Engineer: The target is a divalent cation tolerance protein from Micrococcales, and the binder is an antibody Fv.

Target sequence: MSAPVPGHDLLEVRISAPAEHAQRLARLLVEERLAACAQVLPNMTSTFRWDGQVATELEQLILAKTHRSRFAAILERVGAEHPYDVPEILAVPIVDVSESYAAWLATEVGAATDPTDPTDTRDTTGRGDT

Starting design: VH: QVQLQESGPGLVKPSETLSLTCTVSGFSAANHNWHWVRQAPGKGLEWLGVIKSNGHTFYNTPFTSRLTISVDTSKNQFSLKLSSVTAADTAVYYCARQYRGTIDHWGQGTLVTVSS VL: EIVLTQSPDFQSVTPKEKVTITCRASQSVNSAVHWYQQKPDQSPKLLIKHTSQLMSGIPSRFSGSGSGTDFTLTINSLEAEDAATYYCQQAYSTRWTFGQGTKLEIK

In silico complex, binder last:
């Protein structure tokens, strides 16, 4: 067994959605390489304040494993497709991860990187991959 | 206590632009999705479009070239512009607030007649 | 475009009878179907959300069921006040659509 490795900018993105949309959004995230994995947890009851009242709603939770470089694209893409007016879309940092999972995750979402994008890390050779 | 009220001209000439405003009272226009729905006399409900809280707009396909929905949060209002109207655009126009995939508040509706 | 086709277009019914209104979608909408009631000269009113979830204040004689493409609104033991036009609506697509409506009249 190996010691855990740092997450190296890996995120778990959490998205609440009604049951009829959660699977579709999870599929969209993986198909477009915005996430390497998207898990759907059914049968969640959410309690929150809205319009000055406490509301209770049945929802599902999407847990998406991704890289920090994809978060802005997730916000834009899910925001356009999400049925809610103020959807819950948030990220939790992965502090420690198994080395093989981290490598797989980064590969799956890095393959969708647009090479013409002028952002910081277009150079995939900088990873030292074999 | 939450109220939506449509306002604008009740009569619009053919080929001109139909322009309506929905005034939101009792809560903020920010952080909501806002819809326009119309109903021709004696006919069913027709969804026109939405402006989402993040500024994205989606229009019913036949209207994509003629329809603009916008929001002015400083005035607590959102609006509809429909260009190049014909008699077929005569209808009662409703503004509506979305709540989690449904409409939880409707305006009273305003009749717009397109006639020369 | 997702088309919703309601059946029947019109029905004249006796009080206390059971009424069934159907809504068929041209493609799967999962359970993202909502039902509205519109009485003459009034704005529509949401009755049922997400196929089967009855809104607060709606009488228990109303119920909804279905999934995928086939959905049903049921009124058990119709009351005179239920005379109205009923619309199904899909919210599966970001471009919403309504059914053409079903008008109920009481004999």

Where is the site?

Analyst: It spans helical residues around Glu20 and Ala80, strands bearing Trp50 and Glu57, and loop residues including Asp51 and His82 through Val86. Binder residues carry H: or L: for the heavy or light chain, target residues have no prefix, and numbering is sequential along each chain. All structures and binding outcomes here are computed predictions, not measurements.

Engineer: The first round changes H: histidine 32 to arginine. How does binding compare with the start?

Analyst: The histidine rests against Trp50. Predicted binding is comparable, so the start remains the incumbent, our best design so far. Arginine keeps that contact without adding another, while L:Thr94 loses touch with Glu81.

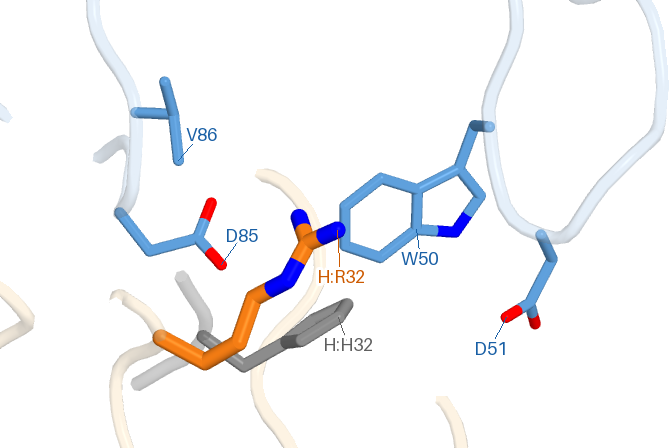
H: histidine 32 to arginine, with the old side chain gray, the new one orange, and target residues Trp50, Asp51, Asp85 and Val86 blue. In every panel, a dashed line is a polar contact in that particular model; the text goes by what most predictions agree on, which may be fewer bonds.

Engineer: Does binding rise after L: lysine 49 to asparagine?

Analyst: This framework lysine forms a salt bridge with Glu57. Predicted binding falls. The variant has no reliable pose, so losing the charge pair is only a plausible cause.

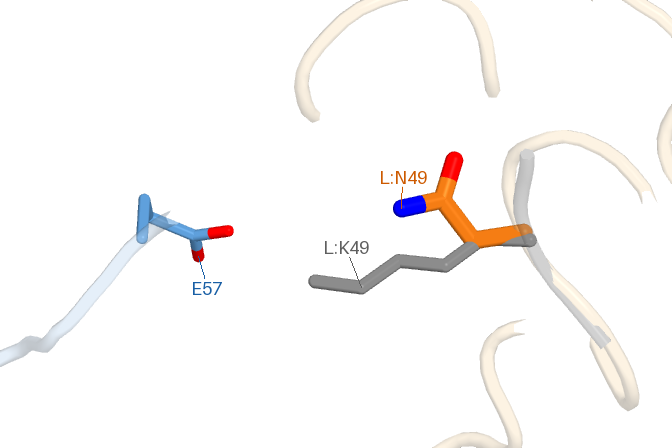
L: lysine 49 to asparagine, overlaid on the earlier pose beside target Glu57.

Engineer: What is expected from H: histidine 56 to tyrosine?

Analyst: This CDR-H2 histidine touches Ala80. Expected binding is comparable to the incumbent's. Tyrosine keeps that contact, lies against Gly126, and hydrogen-bonds to Glu76 and the Gly126 backbone. Why these additions bring no gain is unclear.

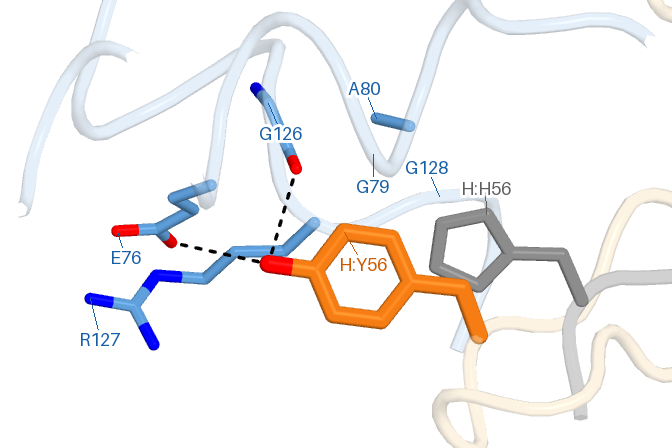
H: histidine 56 to tyrosine, near target Glu76, Ala80 and Gly126.

Engineer: Would H: arginine 100 to isoleucine make the complex more or less stable?

Analyst: This CDR-H3 arginine lies against Phe48, Glu57 and Tyr84, pairs with Glu59 and hydrogen-bonds to Tyr84. The modelled complex is about equally stable. Isoleucine loses those polar bonds but keeps the packing and adds Trp50. Nearby, H:Tyr99 trades Glu57 for Asp51, and the H:Asn33 backbone bonds to Asp85. The gains may offset the losses.

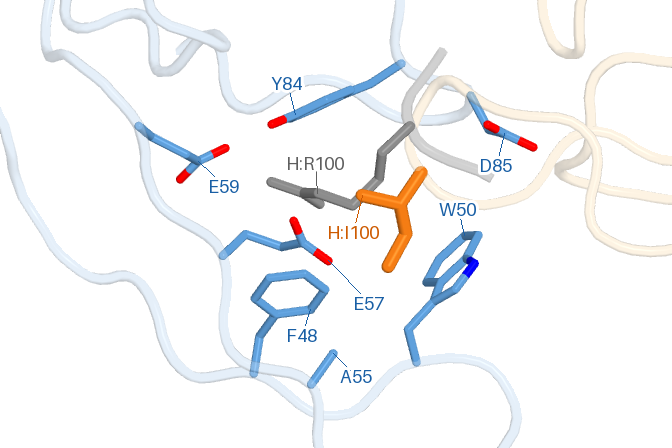
H: arginine 100 to isoleucine, among target Phe48, Trp50, Glu57, Glu59 and Tyr84.

Engineer: Does L: asparagine 30 to leucine make a better binder?

Analyst: This CDR-L1 asparagine touches Glu20 and hydrogen-bonds to its backbone. The designs are predicted to be on par. Leucine keeps the contact without the bond, suggesting that bond contributes little.

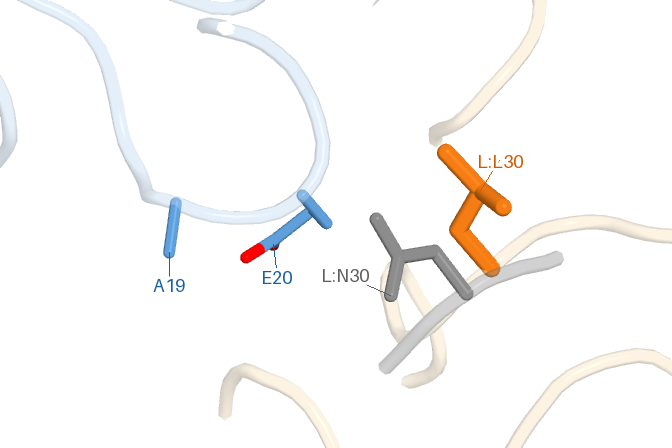
L: asparagine 30 to leucine, beside target Ala19 and Glu20.

Engineer: How does H: phenylalanine 58 to tyrosine compare with the incumbent?

Analyst: The CDR-H2 phenylalanine sits against Ala80. Computed binding is similar. Tyrosine only grazes Ala80, H:His56 loses Ala80, and L:Thr94 loses Glu81, so these contacts are probably minor.

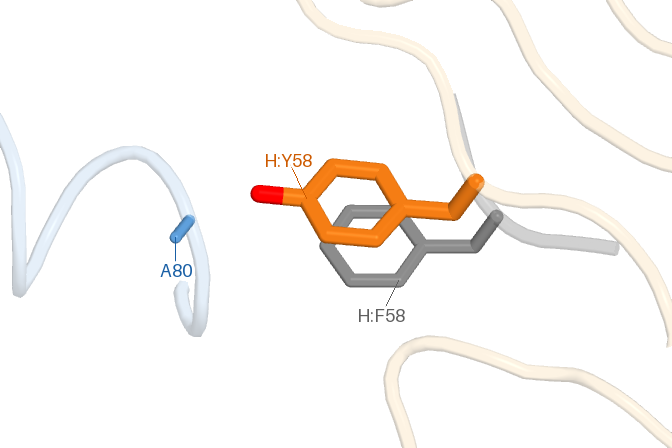
H: phenylalanine 58 to tyrosine, beside target Ala80.

Engineer: Does binding increase with L: lysine 49 to histidine?

Analyst: The incumbent, still the starting design, pairs this lysine with Glu57. Predicted binding drops, again without a trustworthy pose. Histidine and asparagine are both shorter than lysine and normally uncharged, so Glu57 likely favors a long, positive partner.

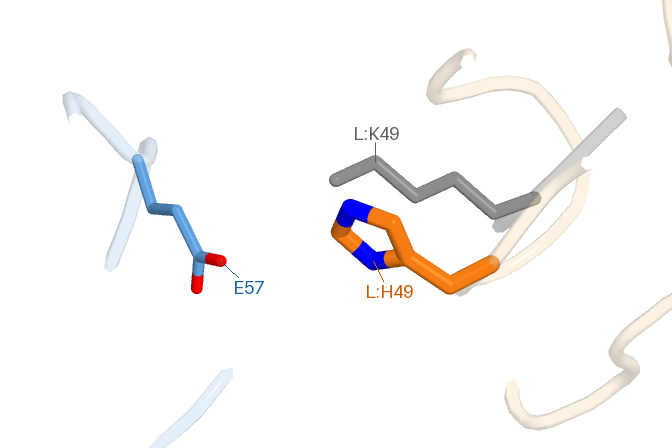
L: lysine 49 to histidine, with target Glu57.

Engineer: What should we expect from L: serine 31 to threonine?

Analyst: This CDR-L1 serine only brushes Glu20. Predicted binding improves, and the variant becomes the incumbent. Threonine hydrogen-bonds to Glu20, while L:Asn30 loses its bond to that residue's backbone. The added methyl may hold the hydroxyl in a useful orientation.

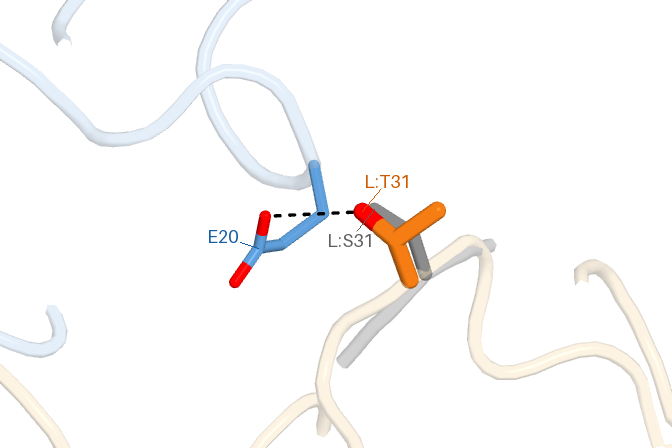
L: serine 31 to threonine, beside target Glu20.

Engineer: Is the complex more or less stable with H: lysine 52 to asparagine?

Analyst: This CDR-H2 lysine touches Ala80 and hydrogen-bonds to the backbones of Gly79, Ala80 and His82. The complex is predicted to be less stable. Asparagine makes no lasting contact, probably because it cannot reach the carbonyls at this helix end.

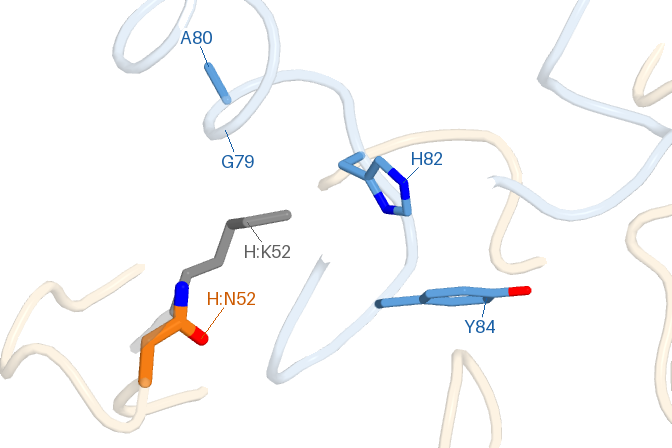
H: lysine 52 to asparagine, with target Gly79, Ala80, His82 and Tyr84.

Engineer: Is the binder better with both H: lysine 52 to arginine and L: threonine 94 to alanine?

Analyst: The lysine holds those same carbonyls, and the CDR-L3 threonine touches Glu81. Predicted binding is on par, so neither change is kept. Arginine bonds to the backbones of Gly79, His82 and Tyr84, while alanine has no consistent partner. A long, positive donor seems to suit the helix end, though the two effects cannot be separated.

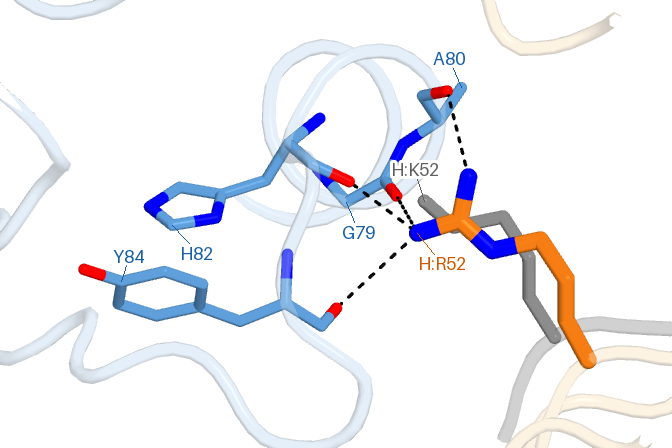
H: lysine 52 to arginine, with target Gly79, Ala80, His82 and Tyr84.

Engineer: How does binding compare after H: histidine 32 to arginine together with H: glutamine 98 to asparagine?

Analyst: In this incumbent, the CDR-H1 histidine touches Trp50 and hydrogen-bonds to Asp85, and the CDR-H3 glutamine bonds to the Pro83 backbone. Predicted binding is far better, and both changes enter the incumbent.

Arginine lies against Trp50 and Asp85 and forms salt bridges with Asp51 and Asp85. Asparagine keeps the Pro83 bond while touching and hydrogen-bonding to Asp85. H:Asn33 also gains bonds to the Tyr84 backbone and, through its own backbone, to Asp85. This network around the aspartates probably explains the gain. Arginine alone made no difference earlier, and asparagine is untested alone, so the credit belongs to the pair.

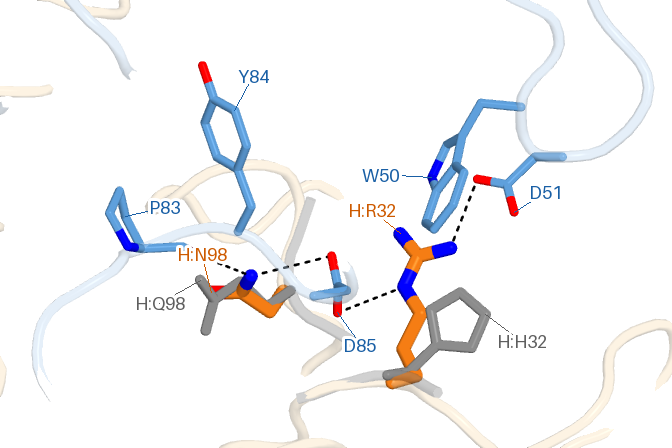
H: histidine 32 to arginine and H: glutamine 98 to asparagine, with target Trp50, Asp51, Pro83, Tyr84 and Asp85.

Engineer: What is the expected outcome of L: tyrosine 92 to arginine?

Analyst: This CDR-L3 tyrosine leans on Arg24. Expected binding is comparable, so tyrosine stays. The new arginine bonds to Arg24 through its own backbone but brings two positive charges together, and those effects may cancel.

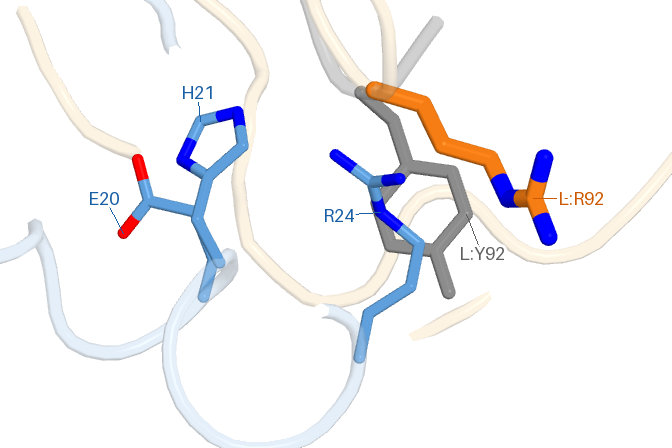
L: tyrosine 92 to arginine, near target Glu20, His21 and Arg24.

Engineer: Would L: alanine 91 to aspartate raise or lower the complex's stability?

Analyst: The backbone of this CDR-L3 alanine hydrogen-bonds to His21. The modelled complex is more stable, making this the incumbent. Aspartate keeps that bond and adds another to His21. That apparently outweighs both its closeness to the negative Glu20 and the loss of the bond from H:Lys52 to Gly79.

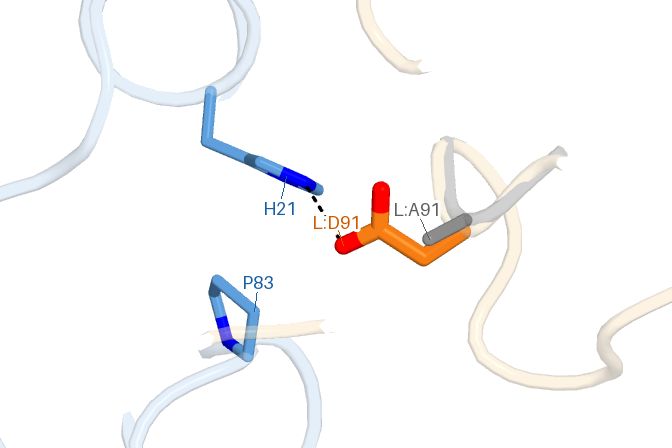
L: alanine 91 to aspartate, with target His21 and Pro83.

Engineer: Does H: arginine 32 to glutamate give a better binder?

Analyst: The arginine touches Trp50 and bridges Asp51 and Asp85. The variant is predicted to be a poorer binder, so arginine stays. Glutamate still touches Asp85 but loses Trp50 and both salt bridges, likely replacing attraction with repulsion.

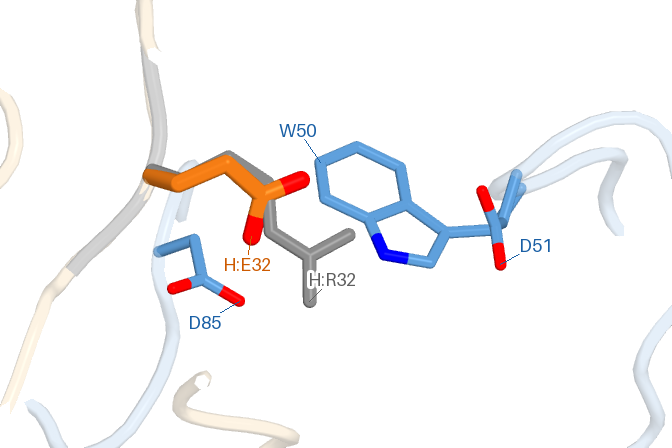
H: arginine 32 to glutamate, with target Trp50, Asp51 and Asp85.

Engineer: Which design is best overall?

Analyst: The one combining L: serine 31 to threonine, H: histidine 32 to arginine, H: glutamine 98 to asparagine, and L: alanine 91 to aspartate. It is predicted to bind far better than the start, with a confidently modelled interface.

Final design: VH: QVQLQESGPGLVKPSETLSLTCTVSGFSAANRNWHWVRQAPGKGLEWLGVIKSNGHTFYNTPFTSRLTISVDTSKNQFSLKLSSVTAADTAVYYCARNYRGTIDHWGQGTLVTVSS VL: EIVLTQSPDFQSVTPKEKVTITCRASQSVNTAVHWYQQKPDQSPKLLIKHTSQLMSGIPSRFSGSGSGTDFTLTINSLEAEDAATYYCQQDYSTRWTFGQGTKLEIK

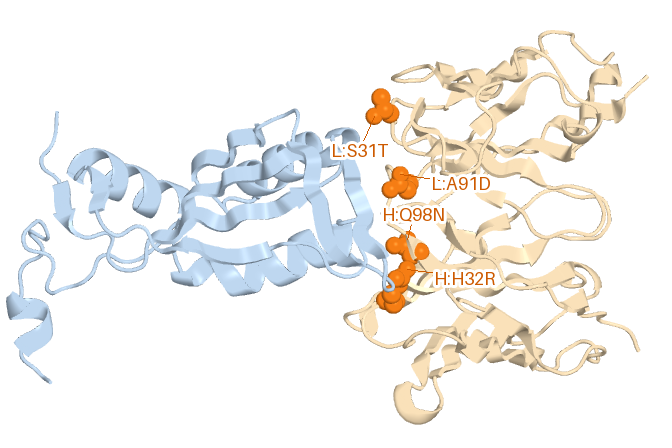
The whole final complex, with the target pale blue, the binder pale orange, and side chains that differ from the start as orange spheres.

Engineer: What does this target want from a binder?

Analyst: The predictions favor long, positive side chains at three places: H:Arg32 between Asp51 and Asp85, accompanied by H:Asn98; L:Lys49 facing Glu57; and H:Lys52, or perhaps arginine, at the backbone around His82. They also favor short hydrogen-bonding partners, L:Thr31 for Glu20 and L:Asp91 for His21.

H:His56, H:Phe58, H:Arg100, L:Asn30 and L:Tyr92 each tolerate the one replacement tried, without gain, so extra contacts alone promise little. The predictions argue against shorter, neutral replacements for either lysine, and against an acid in place of H:Arg32.